Q: What is the starting design, and how does it sit on its target?

A: It is a 64-residue minibinder against a homolog of the co-chaperone HscB from Betaproteobacteria, possibly a single domain of it. All structures and outcomes here come from computation, not experiment.

Q: These are the sequences.

Target: MTPEFSRNHFELLGLPVSYALDAAALERAYRDLQGRVHPDRFASASEAERRVAMQWAARANEAYRTLRNPVDRARYLLGLKGFDTGEESNTAMPPDFLLQQMEWREAVAQGRADRDEAALEGLRREIHAERGEMQSLLARALGGERNYDAGCSLVRKLRFLDKIEAEIDDALEAMAEGAHGHAMVKGRS

Starting binder: SDSDSSDEDEELAERILRRASRMKDPELFRDFAGAFRRYLEKYREAGGNSDLLERFDAIARRFQ

Structure prediction before any mutation:
Amino acid sequence: MTPEFSRNHFELLGLPVSYALDAAALERAYRDLQGRVHPDRFASASEAERRVAMQWAARANEAYRTLRNPVDRARYLLGLKGFDTGEESNTAMPPDFLLQQMEWREAVAQGRADRDEAALEGLRREIHAERGEMQSLLARALGGERNYDAGCSLVRKLRFLDKIEAEIDDALEAMAEGAHGHAMVKGRS
Amino acid sequence: SDSDSSDEDEELAERILRRASRMKDPELFRDFAGAFRRYLEKYREAGGNSDLLERFDAIARRFQ
């Protein structure tokens, strides 16, 4: 029996409940399910049948969005195992990671204040490398090791890396805009 | 038996103190102070150097 009384995202798409996921298989399963619940197939169906089909379509969309993103997939899988990643409600943070967070935030602030593009690009490369390492550790933790406490910690850290990378990107875009003398819309990379 | 772990805890506590003493931004300090203080309290309760918590509180007073 699944942790829920209804099918979870993996089961809805006919996929194994596993962090390791074939992206092509995910996309095929999503397309197949959407084809079966398309409104044209229910033109002569009862109101109740159409409502169920629409609910399935919405659930398929949510399942696909969640499982296609590795960090969201990890958070979802951990939830199925009874673990809360605690990104909003968990106030406990490993002190060594808190120190790393502070160092990164101060380095970004300093690079911004000094308008030091090379320093910010170096930080971005460092953050990218850390993300790659943490994603590898996450795959092992949720795979063969089944270390779900470590998985929760890694999800929290990866979310922070998303935030700090966005801050770095914003700073670099502001410097590129000033150098070219023209404003670009927000979100230019 | 756990000398490596105890040494790592002391080093981490000392790093927290060094970092706190160098902080310039009061808002950034307040974001982390609670978590650092909780760690230093646990370190003292586990038999660690109680002087570190007192030093942290002295640093924290500079940001009030």

Which residues meet?

A: The binder lies along a helical stretch of the target. From its first helix, Leu12 rests against target Pro95 and Asp96, while Arg15, Ile16 and Arg19 gather around Leu99. Arg19 also forms a salt bridge with target Glu106 and, like Met23 in the following loop, touches Met102. From the second helix, Phe32 and Phe36 cover target Leu98 and Met102, Leu28 meets Arg105 and Glu106, Asp31 pairs with Arg105, and Tyr39 reaches Pro95. This design is the first baseline.

Q: The first step combines p.Leu12Ile in the first helix with p.Phe32Ile and p.Tyr39Ala in the second. Is the predicted effect on affinity enhancing, neutral or detrimental?

A: Strongly detrimental, so the baseline stays. No reliable binding arrangement emerges, leaving the new contacts unknown. Two aromatic rings disappear, one over target Leu98, Gln101 and Met102 and one beside Pro95. Lost hydrophobic coverage may matter, but no single substitution can be blamed.

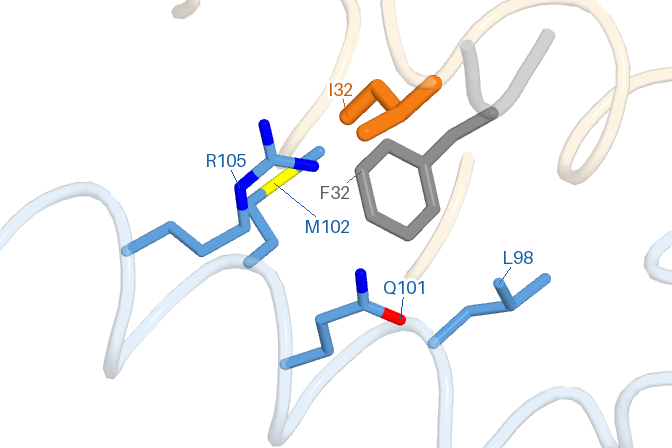
The p.Phe32Ile site with target Leu98, Gln101, Met102 and Arg105, showing the old side chain in gray, the new in orange and target residues in blue. Only one of the repeated predictions is pictured each time, with dashes for its possible hydrogen bonds; the text follows the consensus of the predictions, so the two can differ.

Q: What happens to binding with p.Phe32Gln, p.Ala35Leu and p.Phe36Tyr, all in the second helix?

A: It is predicted to deteriorate sharply, and the baseline stands. Again the binder cannot be placed with confidence. Both phenylalanines over target Leu98 and Met102 become more polar, and Ala35, which only grazed Leu98, grows bulkier. Burying polar groups or crowding that patch could each be costly.

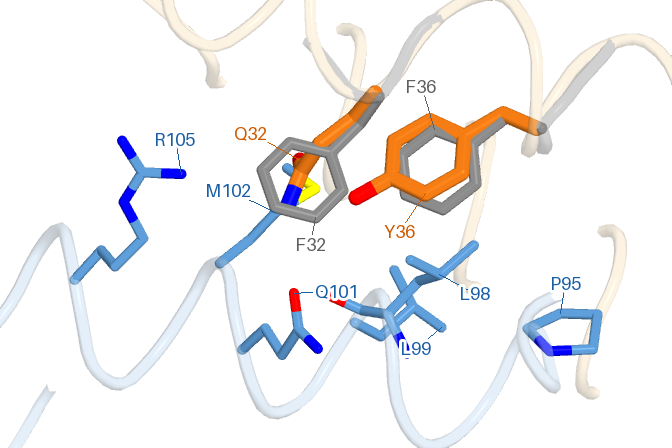
The p.Phe32Gln and p.Phe36Tyr substitutions laid onto the earlier pose, with target Leu98, Leu99, Gln101 and Met102.

Q: Do p.Leu28Val and p.Phe36Leu in the second helix, with p.Arg61Glu in the third, improve recognition?

A: Yes, predicted recognition improves, and all three enter the baseline. Val28 keeps target Arg105 but leaves Glu106, Leu36 keeps Leu98 and Met102 but leaves Leu99, and position 61 stays clear of the target. The binder's loop now engages Glu106, through the Met23 side chain and backbone hydrogen bonds from Lys24 and Asp25. Smaller side chains may let the loop settle closer.

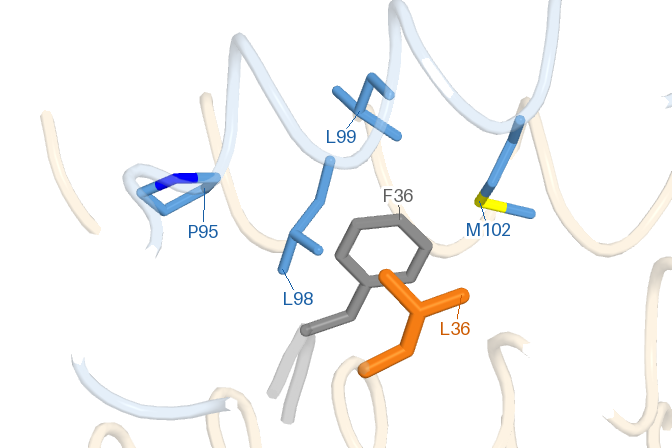
The p.Phe36Leu site with target Pro95, Leu98, Leu99 and Met102.

Q: How would you classify p.Phe32His alone?

A: Neutral in the prediction, so it is not kept. Phenylalanine touched target Leu98, Gln101, Met102 and Arg105. Histidine gives up Leu98 but hydrogen-bonds to Gln101, and binder Val28 picks up Met102. A polar ring seems acceptable at this boundary between greasy and polar surface.

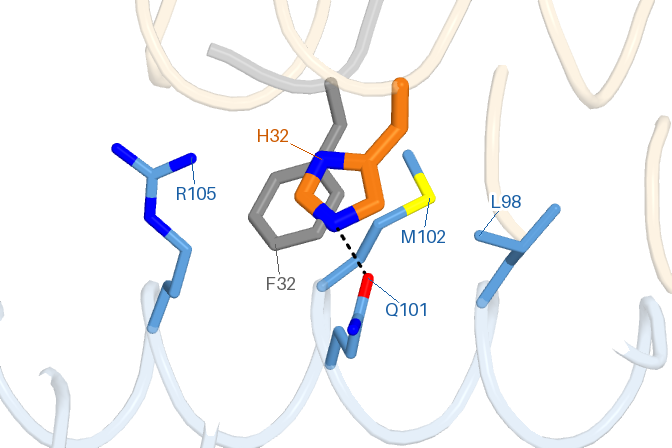
The p.Phe32His site with target Leu98, Gln101, Met102 and Arg105.

Q: What becomes of binding with p.Ile16Leu and p.Arg19Tyr in the first helix and p.Lys24Pro in the loop?

A: It probably deteriorates a great deal, and the baseline is unchanged. Leu16 and Tyr19 touch more target residues than their predecessors, but the salt bridge to Glu106 goes. So do the loop's contacts with Glu106 and binder Arg15's contact with Leu99. Proline has no backbone NH to donate, which plausibly disrupts the loop's grip.

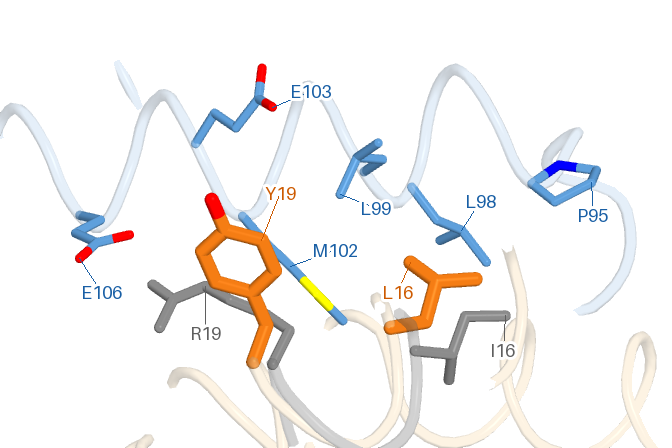
The p.Arg19Tyr and p.Ile16Leu sites near target Leu99, Met102, Glu103 and Glu106, with the old binder laid onto the new pose.

Q: Do p.Ile16Phe, p.Arg19Lys and p.Tyr39Gly confer better recognition?

A: No; predicted recognition is about the same, and none is kept. Phe16 extends from target Leu99 to Pro95 and Leu98, Lys19 pairs with both Glu103 and Glu106, and binder Arg15 pairs with Asp96. Meanwhile Gly39 loses Pro95 and Leu36 loses Leu98. Gains on the first helix may offset losses on the second.

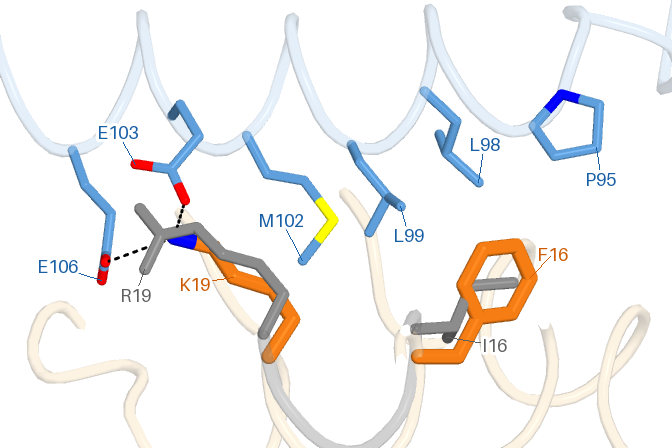
The p.Arg19Lys and p.Ile16Phe sites with target Pro95, Leu98, Leu99, Glu103 and Glu106.

Q: Are p.Arg22Leu, at the end of the first helix, p.Leu36Tyr and p.Tyr39Glu together enhancing, neutral or detrimental?

A: Severely detrimental by prediction, so the baseline holds. No dependable pose is found. Arg22 only brushed target Glu106, whereas Leu36 covered Leu98 and Met102 and Tyr39 met Pro95. Both variants with Tyr36 lose their pose, suggesting that a hydroxyl fits poorly there, although each carries other substitutions.

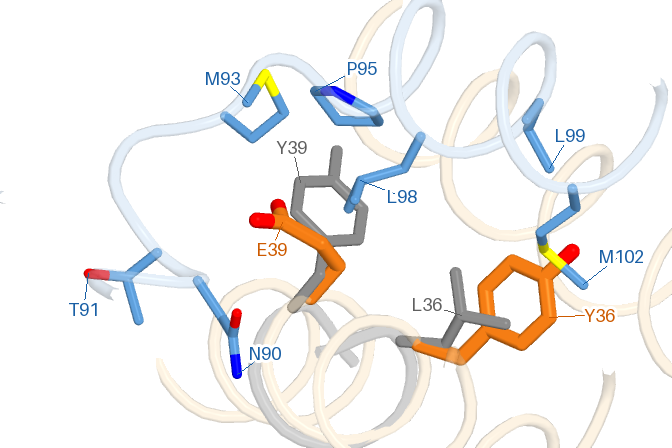
The p.Leu36Tyr and p.Tyr39Glu substitutions laid onto the earlier pose, with target Pro95, Leu98, Leu99 and Met102.

Q: What happens to binding with p.Tyr39Asn alone?

A: It probably stays level, and tyrosine is retained. The ring lay against target Pro95, while asparagine only skims Met93, Pro95 and Leu98. That ring contact appears dispensable, consistent with the glycine variant.

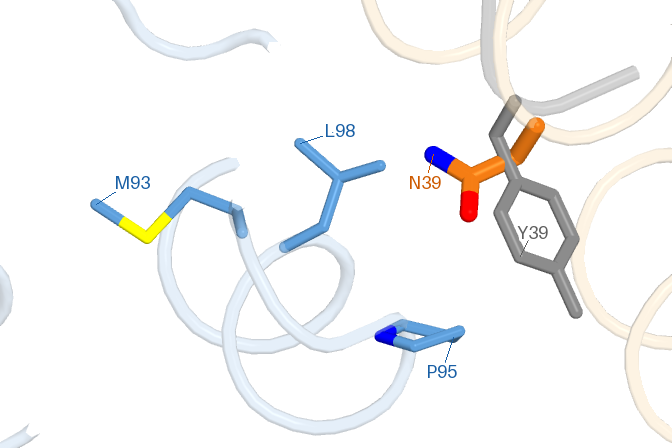
The p.Tyr39Asn site with target Met93, Pro95 and Leu98.

Q: Does recognition improve with p.Arg19Glu, p.Met23Ala and p.Leu36Ile?

A: No, it is predicted to worsen greatly, and the baseline stays. Glu19 loses the salt bridge to target Glu106 and puts a negative charge near Glu103. Ala23 gives up Met102 and hardly reaches Glu106, while Ile36 loses Leu98. Repulsion and thinner hydrophobic coverage could both contribute.

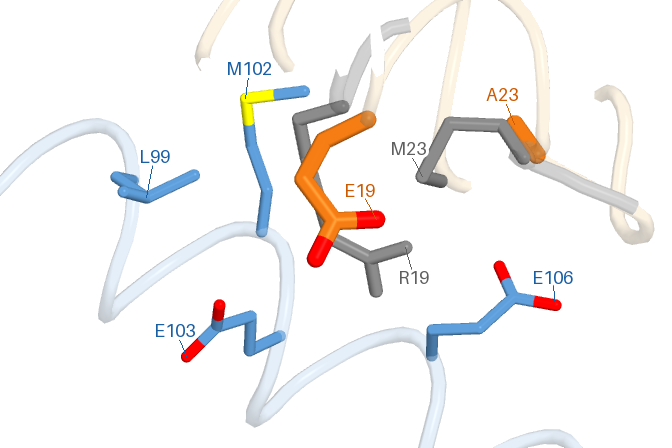
The p.Arg19Glu and p.Met23Ala sites with target Leu99, Met102, Glu103 and Glu106.

Q: How do the loop substitutions p.Lys24Ser and p.Asp25Arg, together with p.Phe32Gln, classify?

A: As strongly detrimental to predicted affinity, so all are dropped. The loop keeps its backbone bonds to target Glu106, Ser24 adds another hydrogen bond there, and Arg25 reaches Ala109 and bonds to Gln110. Gln32 bonds to Gln101 but loses Leu98 and Arg105. Since histidine is tolerated, losing the ring is one possible cause, but the contacts do not readily explain so large a drop.

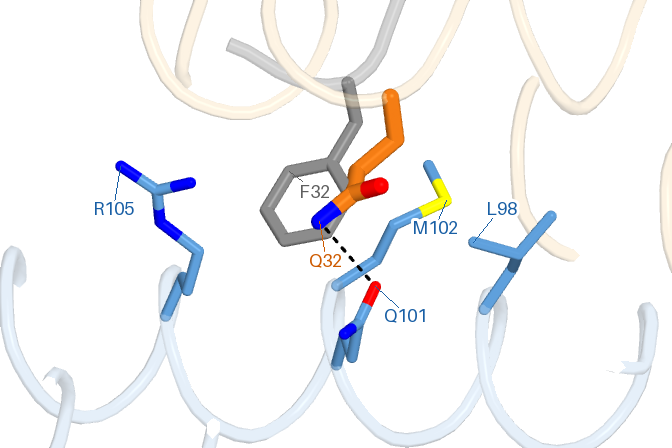
The p.Phe32Gln site with target Leu98, Gln101, Met102 and Arg105.

Q: What does p.Tyr39Phe do to binding?

A: Binding probably deteriorates, and the baseline keeps tyrosine. Phenylalanine still meets target Pro95, and binder Ile16 gains Pro95 and Leu98, but loop residues 23 to 25 let go of Glu106. That distant loss may explain the decline. Why it happens is unclear, given that asparagine and glycine are tolerated.

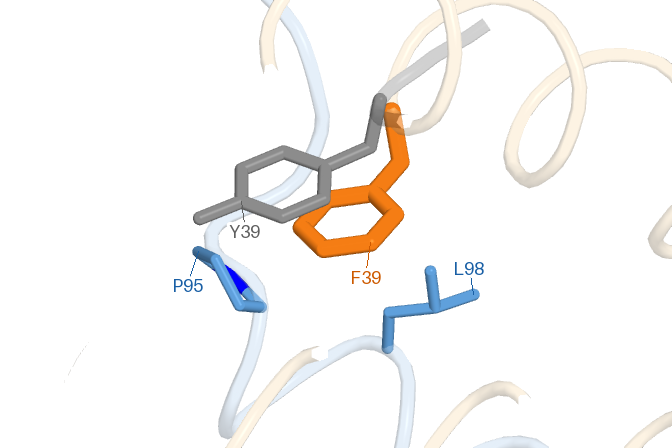
The p.Tyr39Phe site with target Pro95 and Leu98.

Q: Is recognition improved by p.Ser6Asp, near the binder's N-terminus, with p.Phe32Tyr and p.Ala35Gly?

A: No; it is essentially unaffected in the model, and the baseline is retained. Position 6 stays away from the target. Tyr32 preserves phenylalanine's contacts and adds a hydrogen bond to target Gln101, while Gly35 largely gives up alanine's contact with Leu98. These effects may cancel.

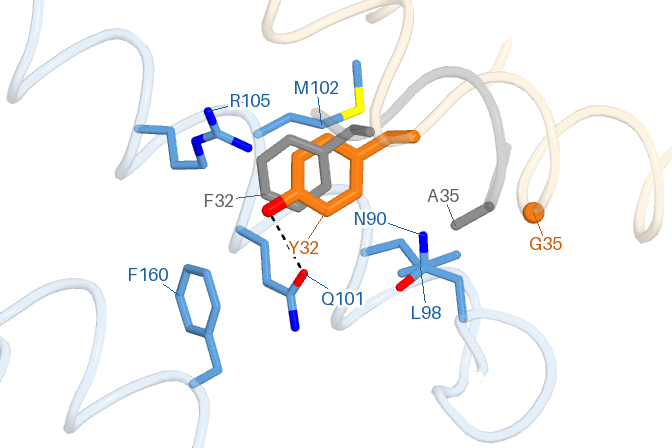
The p.Phe32Tyr and p.Ala35Gly sites with target Leu98, Gln101, Met102 and Arg105.

Q: Is p.Asp25Phe in the loop enhancing, neutral or detrimental?

A: Enhancing, according to the prediction, and it joins the baseline. Aspartate offered only a backbone hydrogen bond to target Glu106. Phenylalanine keeps that bond and lays its ring across Glu106, Ala109, Gln110 and Ala113. Alanines leave a shallow nonpolar surface that a flat ring can cover, and removing a negative charge beside Glu106 may also help.

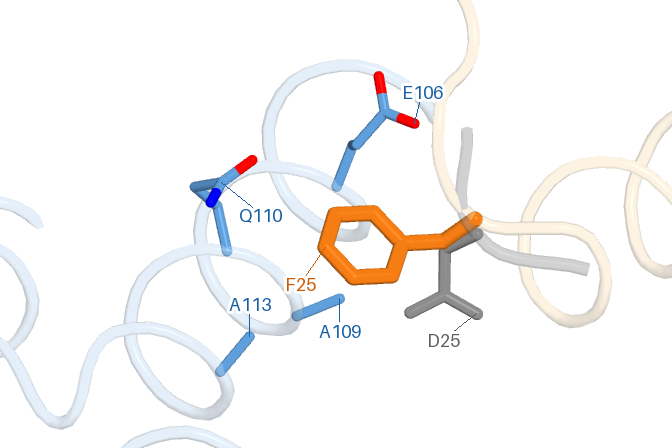
The p.Asp25Phe site with target Glu106, Ala109, Gln110 and Ala113.

Q: What happens to binding with p.Arg38Met in the second helix?

A: It probably stays level, so arginine remains. Either side chain only grazes target Thr91, apparently too peripheral a contact to matter.

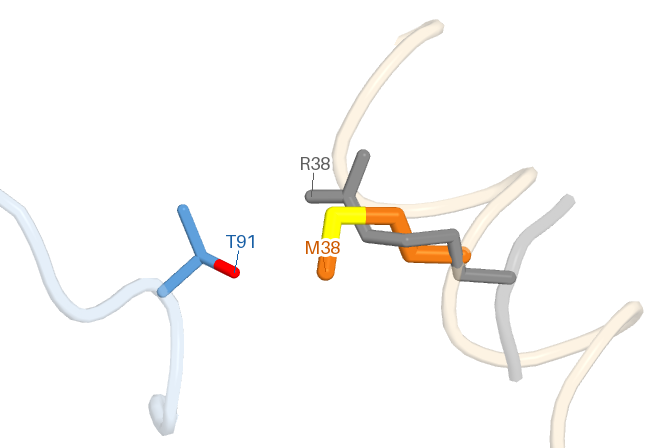
The p.Arg38Met site with target Thr91.

Q: Do p.Arg19Ser, p.Asp31Leu and p.Phe32Tyr confer improved recognition?

A: Yes, predicted recognition improves, and all three pass into the baseline. Ser19 trades the salt bridge with target Glu106 for a hydrogen bond to Glu103, and Leu31 gives up the salt bridge with Arg105. Tyr32 regains Leu98 and hydrogen-bonds to both Gln101 and Arg105. Binder Val28 gains Glu106, while Leu36 loses Leu98. Tyrosine may take over from Asp31 in holding Arg105, but its earlier appearance was neutral, so the credit belongs to the combination.

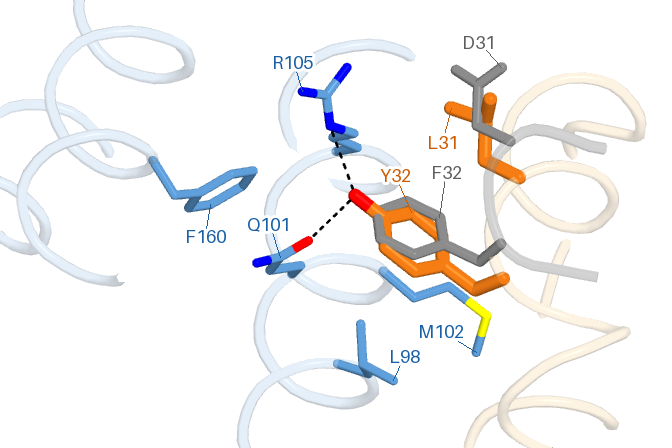
The p.Phe32Tyr and p.Asp31Leu sites with target Leu98, Gln101, Met102 and Arg105.

Q: How would you classify p.Asp4Glu, in the binder's N-terminal tail?

A: Neutral for predicted affinity, and it is not adopted. The charge is conserved, and neither residue makes lasting contact with the target.

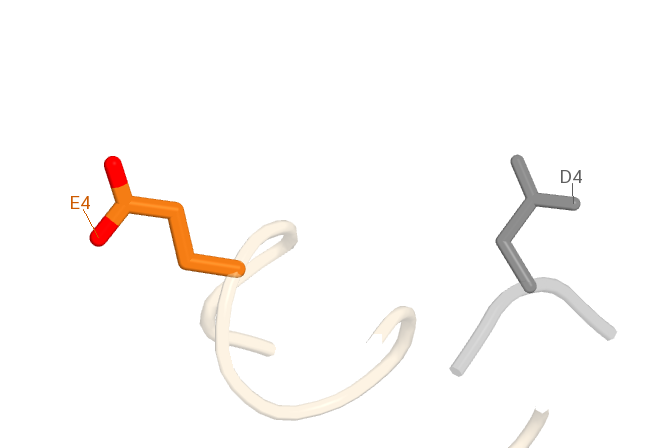
The p.Asp4Glu site, with the old binder laid onto the new pose and no target residue near enough to draw.

Q: Which design is best overall?

A: The one carrying p.Arg19Ser, p.Asp25Phe, p.Leu28Val, p.Asp31Leu, p.Phe32Tyr, p.Phe36Leu and p.Arg61Glu. Its interface is modelled with confidence, and it is predicted to bind far better than the start.

Final binder: SDSDSSDEDEELAERILRSASRMKFPEVFRLYAGALRRYLEKYREAGGNSDLLERFDAIAERFQ

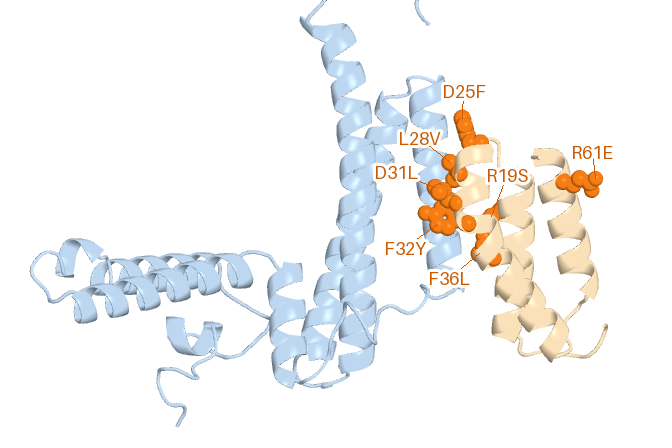
The whole final complex, with the target in pale blue, the binder in pale orange and side chains that differ from the start as orange spheres.

Q: What does this target want from a binder?

A: The predictions favor nonpolar coverage of target Leu98, Leu99 and Met102, supplied by binder Ile16, Met23, Val28, Leu36 and a ring at 32, with Leu12 beside Pro95. Tyrosine suits position 32 because it can also bond to target Gln101 and Arg105. They favor a loop whose backbone at 24 and 25 bonds to target Glu106, with phenylalanine at 25 reaching Ala109 and Ala113, the one gain traced to a single substitution. Position 19 accepts a positive or small polar side chain, and the starting salt bridges appear replaceable.

They disfavor phenylalanine at 39, although that position tolerates asparagine. Proline at 24, glutamate or tyrosine at 19, glutamine or isoleucine at 32 and tyrosine or isoleucine at 36 are also best avoided, with the caution that each appears only alongside other substitutions.